A helical minibinder for the small subunit of 3-isopropylmalate dehydratase

A phenylalanine sits where a lysine-bearing loop runs into a helix on the small subunit of 3-isopropylmalate dehydratase, an enzyme of leucine biosynthesis. The surface around it is the target for an 83-residue minibinder. All structures and binding effects described here are computed predictions, not laboratory measurements.

Target sequence: MNKAWKFGDDVSTDAIIPGRYLTLNKPEKLAEHVFENERENFADKVEEGDYIVAGENFGCGSSREHAPLAIKGAGIKAIIAKSFARIFYRNAINLGILAIECGETDEIEEEDELEINKNTITDKTKDKTFEIEKKPEFIEEIVQKDGLLPYVKEEYLDV

Starting binder: GYGKAYRILEEAKRFIEEAEKDGEMPAEEKISQAIYYLIMVEEIQINLKEKKDYDPEAFEVAKEADVVRKMLKAFIREVLEAQ

Predicted starting complex, target first:
């Protein structure tokens, strides 16, 4: 319910989804094991529309699409981090997952209620608003169309 | 300066040139990487939006960014049409 799940720096893809689950290919199945070794009962407690909030280099480690896919399957509305590993960020966009860079994630605490608007994050619990980096408008369209390929087919081809 | 912006624009152009010759790279990977460069090129344009009205070098960088943006969009279309 729009609540923050707070993590630190260097959250690896292995921390997001343990390697033993890489034979799974459905978001809902991967989601049963997301953050399994990092947070007791995360999959049972996370609610649709919740947020991940993290520090530097989110999604570091191996370049596995299973990690952002597991997060998507868990119903996470957005990942808010100081920075993202390049390949994780690209995979998140490919899957239509909102990944937001914000340098002030230290100000956000576990269970804070958040709201994201075009260029801001509002922390309703603390009554604070943070500016976020402006991004190209087409990123929102990729998210709206649930992924890169649906977006480019509609945008760049006559159908 | 604008050194970082020029490096990004040159990298994008080099990527297009190499990817057009690379028959082994999957179309999806070509498109994904081109979109990633497009994001960075658009961020350059956003950051220069006001500066280009009073800084001649910002204006020139914005013009080059527009050229590269068009090249990236044309490349994406070309890759899709080849499918």
């Amino acid at each position: 319910m729009n609540k923050a799940w707070k993590f630190g720096d260097d959250v690896s893809t292995d921390a997001i989804i343990p390697g033993r689950y890489l034979t799974l290919n459905k978001p809902e199945k991967l989601a049963e094991h997301v953050f399994e070794n990092e947070r007791e009962n995360f999959a049972d407690k996370v609610e649709e529309g919740d947020y991940i909030v993290a520090g530097e280099n989110f999604g570091c480690g191996s370049s596995r699409e299973h990690a952002p896919l597991a997060i998507k399957g868990a119903g996470i509305k957005a990942i808010i981090a100081k920075s993202f590993a390049r390949i994780f960020y690209r995979n998140a966009i490919n899957l239509g997952i909102l990944a937001i860079e914000c340098g002030e994630t230290d100000e956000i605490e576990e269970e804070d209620e958040l709201e994201i608007n075009k260029n801001t994050i509002t922390d309703k619990t603390k009554d604070k608003t943070f500016e976020i980096e402006k991004k190209p408008e087409f990123i929102e369209e990729i998210v709206q169309k649930d992924g890169l390929l649906p977006y480019v087919k509609e945008e760049y081809l006559d159908v | 300066g604008y050194g970082k912006a020029y490096r990004i624009l040159e990298e994008a152009k080099r990527f297009i040139e190499e990817a057009e010759k690379d028959g082994e790279m999957p179309a999806e990977e070509k498109i994904s990487q081109a979109i990633y460069y497009l994001i960075m090129v658009e961020e350059i344009q956003i950051n220069l939006k006001e500066k280009k009205d009073y800084d001649p070098e910002a204006f020139e960088v914005a013009k080059e960014a527009d050229v590269v943006r068009k090249m990236l969009k044309a490349f994406i279309r070309e890759v899709l049409e080849a499918q």

The first trial, p.Gln33Lys in the binder's second helix, scores about level with the start. Neither sequence can be placed reliably on the target, so there are no contacts to interpret. The start remains the best design so far.

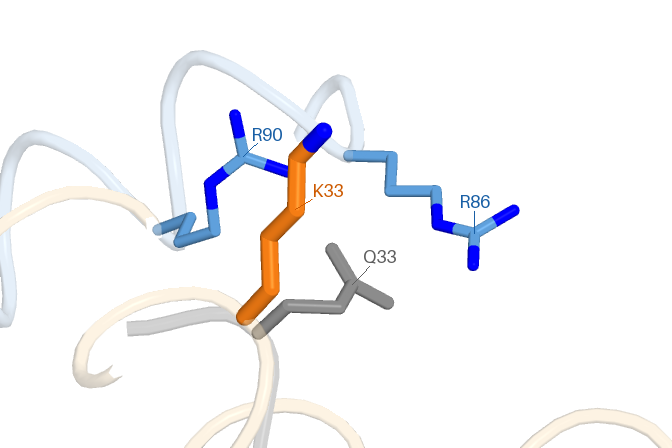
The edit p.Gln33Lys near target Arg86 and Arg90, with the old side chain gray, the new one orange and target residues blue. These views use one predicted model apiece and draw its polar contacts as dashes; the discussion ignores those that don't recur across predictions.

With p.Glu43Gln, further along that helix, the binder is predicted to bind more tightly. A defined complex emerges, in which Gln43 hydrogen-bonds to the backbone of target Lys134. Glutamine has glutamate's reach but is neutral and can donate a hydrogen bond, which may be what this loop needs. The edit is kept.

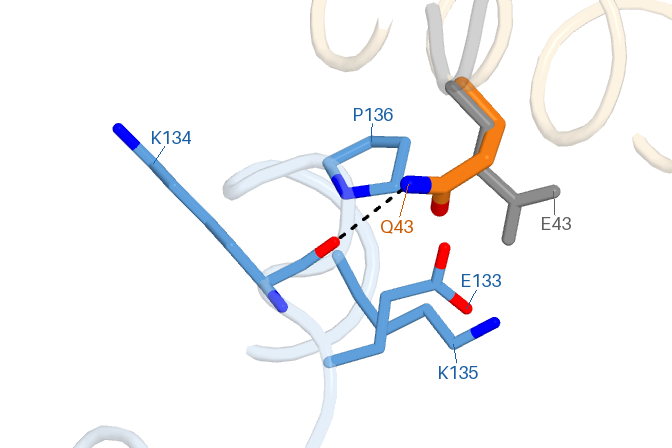
The edit p.Glu43Gln beside target Glu133, Lys134, Lys135 and Pro136.

At the same position, p.Gln43Val scores far below the best design so far. The binder no longer docks convincingly, plausibly because a short, nonpolar side chain cannot replace the bond to target Lys134. Gln43 stays.

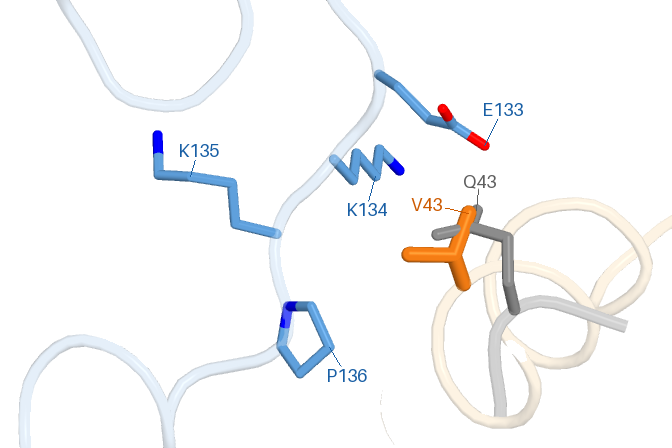
The edit p.Gln43Val beside the target loop from Glu133 to Pro136.

The next trial pairs p.Ile46Glu in the second helix with p.Lys73Val in the third, and it underperforms badly in silico. Beforehand, Ile46 lies against target Lys134, Lys135 and Pro136, and Lys73 against target Tyr156; afterwards the placement is uncertain. Losing either patch of packing could be responsible, and both edits are dropped.

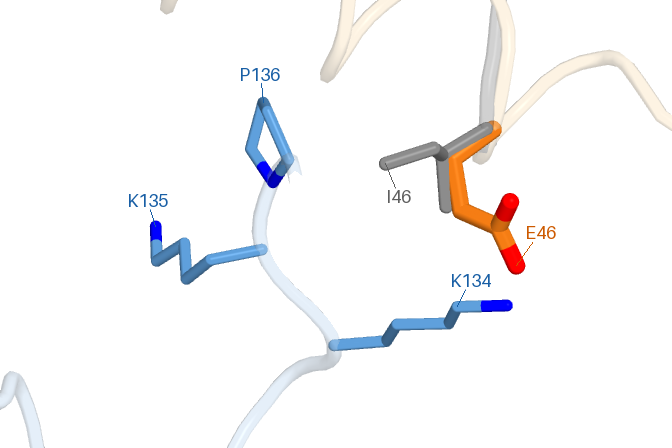
The edit p.Ile46Glu, overlaid on the earlier design's pose, with target Lys134, Lys135 and Pro136.

Near the end of the third helix, p.Leu80Ala is predicted to bind much more tightly. Leucine touches target Val152, Tyr156 and Leu157, whereas alanine retains only Leu157. Binder Ile35 moves from target Val152 to Phe138, binder Glu81 meets target Leu157, and binder Gln33 loses its hydrogen bond to target Arg90. The smaller side chain probably lets the helices settle more comfortably. Ala80 is carried forward.

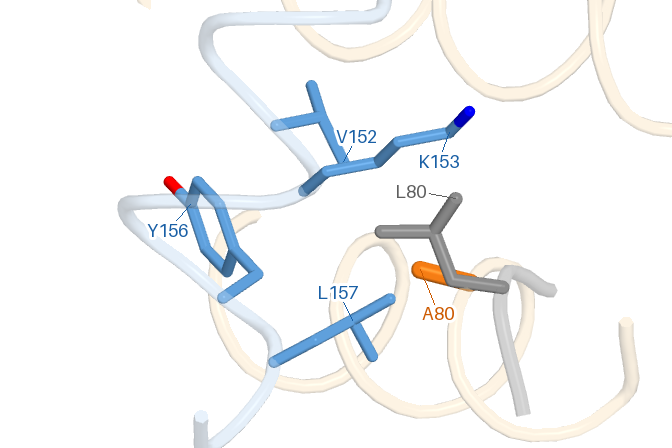
The edit p.Leu80Ala with target Val152, Lys153, Tyr156 and Leu157.

Reversing a nearby charge with p.Glu78Lys leaves the prediction essentially unchanged. Neither side chain makes a lasting contact with the target, which likely explains the indifference. Glu78 stays.

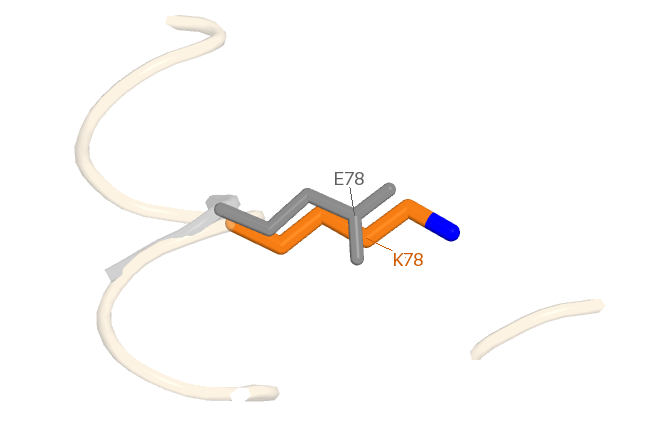
The edit p.Glu78Lys, with no target residue near enough to draw.

Earlier in the third helix, p.Ala62Tyr scores on a par with the best design so far. Both residues are clear of the interface, although binder Ile39 loses touch with target Ile93. The edit is set aside.

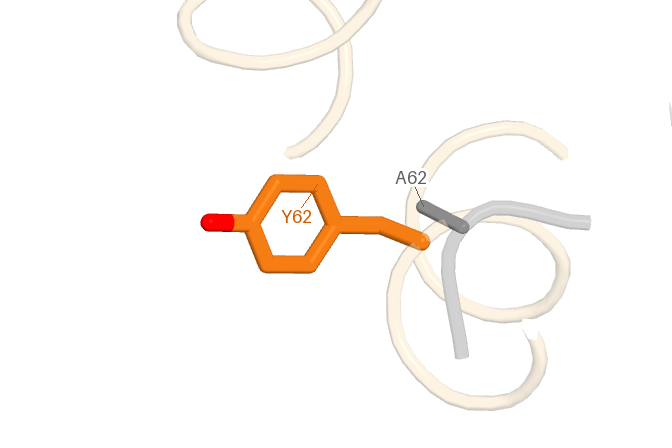
The edit p.Ala62Tyr, with no target residue in range.

Together, p.Tyr36Trp in the second helix and p.Lys73Ile make little difference in silico. Tyr36 hydrogen-bonds to target Arg86 and rests against Arg86, Tyr89 and Arg90. Tryptophan instead covers target Tyr89, Arg90 and Ile93 and bonds to Asn94, while Ile73 gives up the contact with target Tyr156. The binder shifts: its Ile31 trades target Leu148 for Tyr156 and Leu157, its Ser32 and Ile39 release target Asn94 and Ile93 respectively, and its Lys4 approaches the similarly charged target Arg86. Gains and losses seem to cancel, and neither edit is kept.

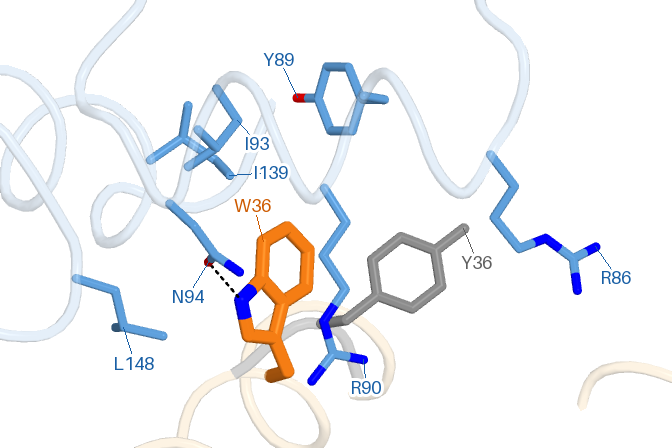
The edit p.Tyr36Trp among target Arg86, Tyr89, Arg90, Ile93 and Asn94.

The second-helix edit p.Ile35Trp is predicted to bind far more weakly. Isoleucine fits against target Phe138 and Leu148, but tryptophan yields no trustworthy complex. Its indole ring is probably too bulky for this hydrophobic spot, and Ile35 stays.

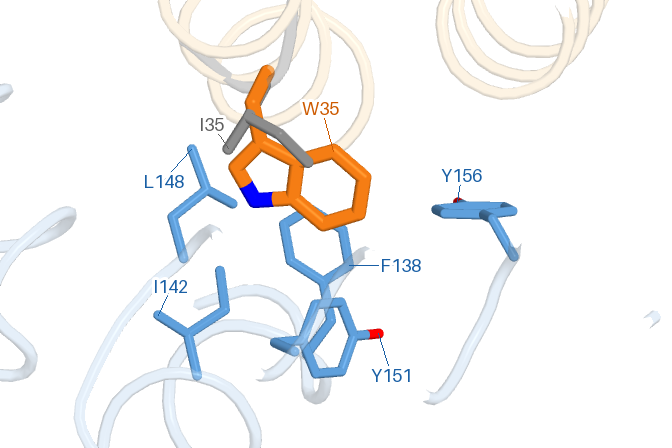
The edit p.Ile35Trp with target Phe138, Ile142, Leu148, Tyr151 and Tyr156.

Two turns along, p.Glu42Lys scores far below the best design so far. Glu42 lies over target Pro136 and Phe138, and with lysine the binder has no settled position. The glutamate has no salt bridge to the target to lose, so the contacts do not readily explain a drop this large. The edit is discarded.

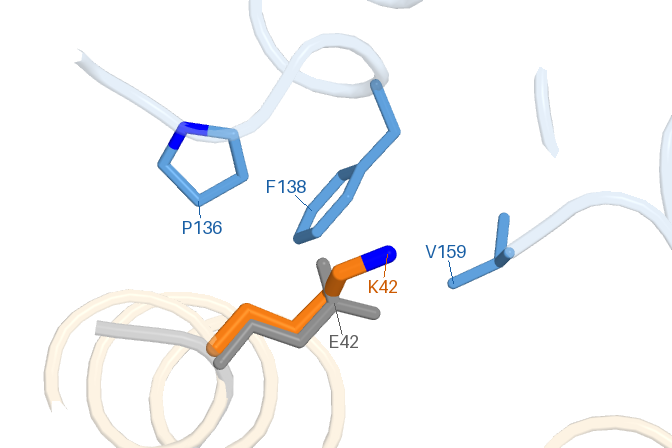
The edit p.Glu42Lys near target Pro136, Phe138 and Val159.

On its own, p.Lys73Ile strongly underperforms in silico. Lysine leans on target Tyr156, perhaps using a reach that branched isoleucine lacks, and without it the docking becomes unreliable. The same edit is tolerated alongside p.Tyr36Trp, suggesting that the tryptophan compensates through the shifted pose. Lys73 stays.

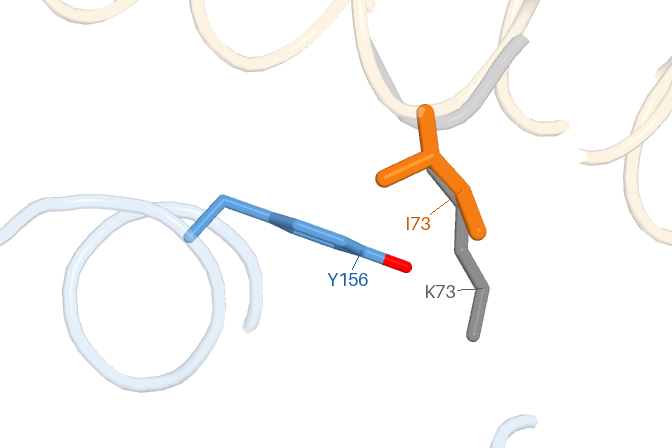
The edit p.Lys73Ile beside target Tyr156.

At the start of the second helix, p.Glu28Asp is predicted to bind more weakly. Glutamate touches target Leu149, while aspartate holds no steady contact. Binder Gln33 regains its bond to target Arg90, and binder Ile39 leaves target Ile93. With charge conserved, the missing methylene is the likely cause, and Glu28 is retained.

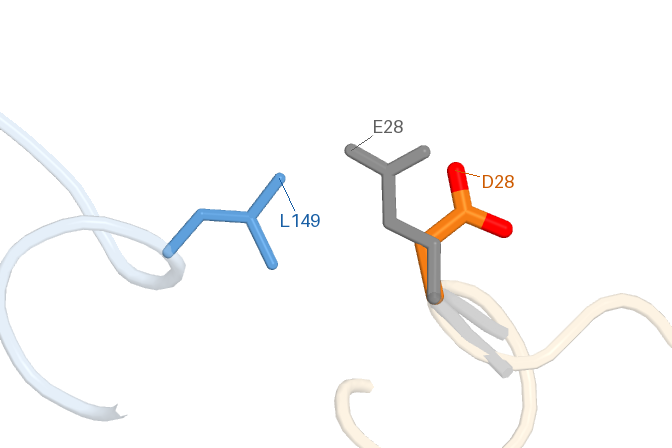
The edit p.Glu28Asp beside target Leu149.

The variant with p.Gln43Asp scores far below the best design so far and is dropped. No dependable complex replaces the one bonded to target Lys134. Of the residues tried here, only glutamine normally has a side-chain donor, which supports the idea that the backbone hydrogen bond matters.

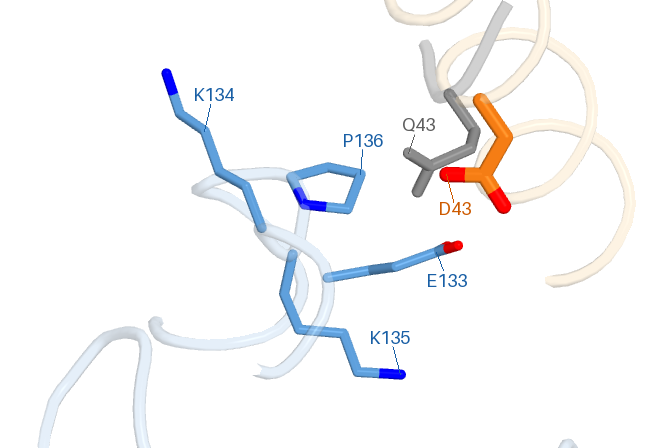
The edit p.Gln43Asp with target Glu133, Lys134, Lys135 and Pro136.

Combining p.Ile31Leu in the second helix with p.Ala62Tyr outperforms the best design so far in silico. Ile31 contacts target Leu148 and Val152, Leu31 contacts only Val152, and Tyr62 remains off the interface. Since p.Ala62Tyr alone is neutral, leucine is the likelier contributor, though it is not tested alone and the contacts show no obvious gain. Both edits are carried forward.

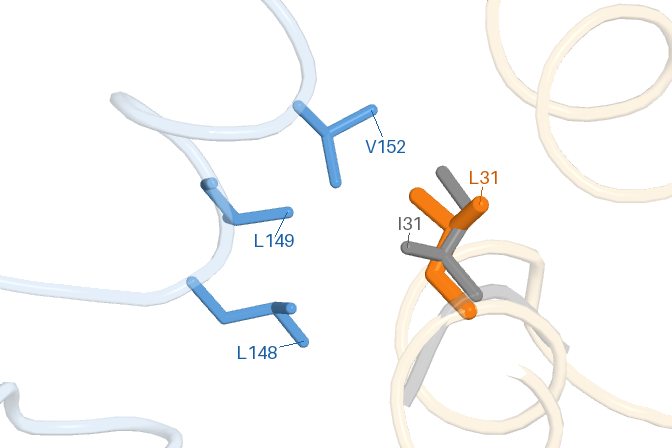
The edit p.Ile31Leu with target Leu148, Leu149 and Val152.

With p.Ala80Tyr, predicted binding is much weaker. Alanine's contact with target Leu157 gives way to an ill-defined complex. Both leucine and tyrosine fare worse than alanine here, which points to limited room. Ala80 stays.

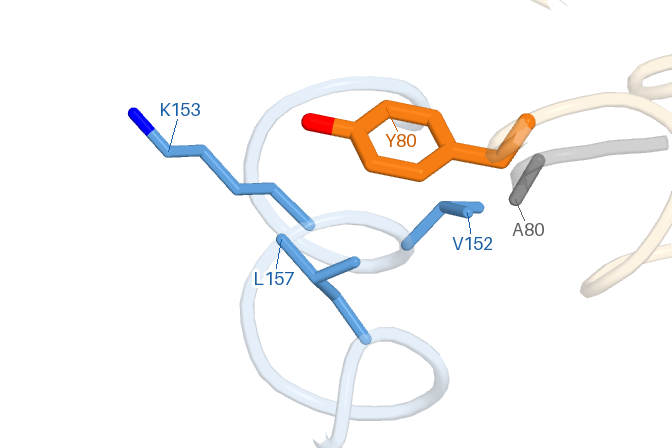
The edit p.Ala80Tyr near target Val152, Lys153 and Leu157.

Late in the second helix, p.Asn47Arg scores about the same as the best design so far. Asparagine only grazes target Glu133, whereas arginine lies against it and forms a salt bridge. However, arginine also nears the positive target Lys135, and binder Ile35 slips off target Phe138, which may offset the benefit. The edit is not kept.

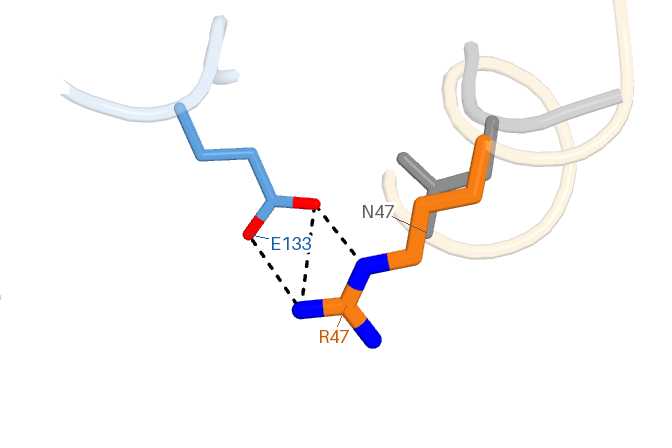
The edit p.Asn47Arg beside target Glu133.

In the middle of that helix, p.Met40Arg is predicted to bind more tightly and is kept. Neither methionine nor arginine contacts the target consistently, so the interface contacts leave this gain unexplained.

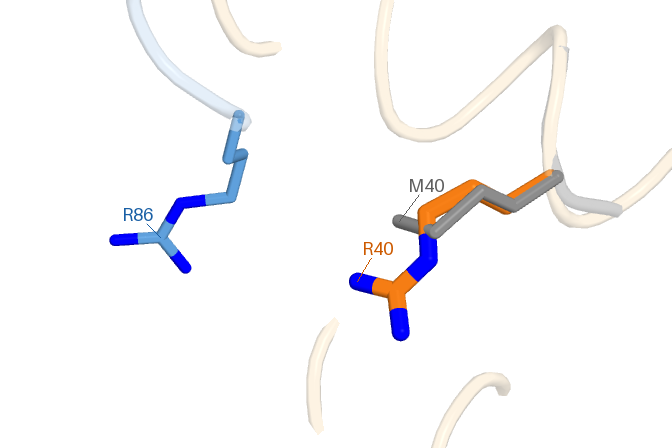
The edit p.Met40Arg with target Arg86.

The best design overall carries p.Ile31Leu, p.Met40Arg, p.Glu43Gln, p.Ala62Tyr and p.Leu80Ala. It scores far above the start, and its interface is predicted with confidence.

Final binder: GYGKAYRILEEAKRFIEEAEKDGEMPAEEKLSQAIYYLIRVEQIQINLKEKKDYDPEAFEVYKEADVVRKMLKAFIREVAEAQ

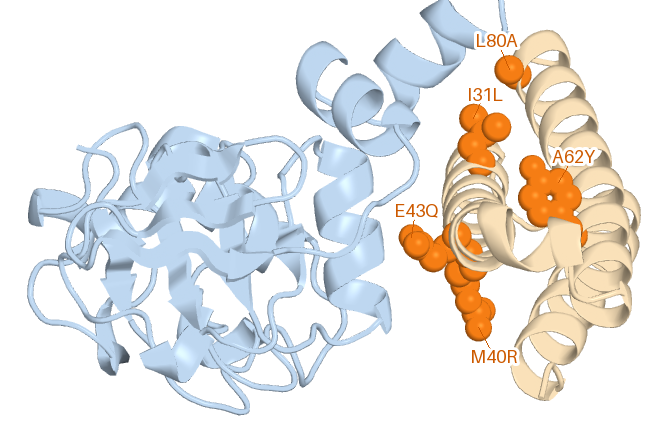
The final complex, with the target pale blue, the binder pale orange and side chains that differ from the start as orange spheres.

The predictions favor a binder whose second helix lays medium-sized hydrophobic side chains along the target: Leu31 on target Val152, and Ile35, Leu38 and Ile39 around target Phe138. Toward the target's loop, they favor a long, neutral hydrogen-bond donor at binder position 43, flanked by Glu42 and Ile46. At the helix's other end, binder Glu28 reaches target Leu149, Glu29 pairs with target Arg90, Ser32 bonds to target Asn94, and aromatic Tyr36 covers target Arg86, Tyr89 and Arg90.

On the third helix, the modelled interface uses Lys73, Ile76 and Arg77 against target Tyr156, with a small residue at position 80 and Glu81 beside target Leu157. Arginine is also favored at binder position 40, for unclear reasons. The changes to avoid in the binder are added bulk at 35 or 80, an acid or valine at 43, lysine at 42, a shorter acid at 28, and an uncompensated branched residue at 73.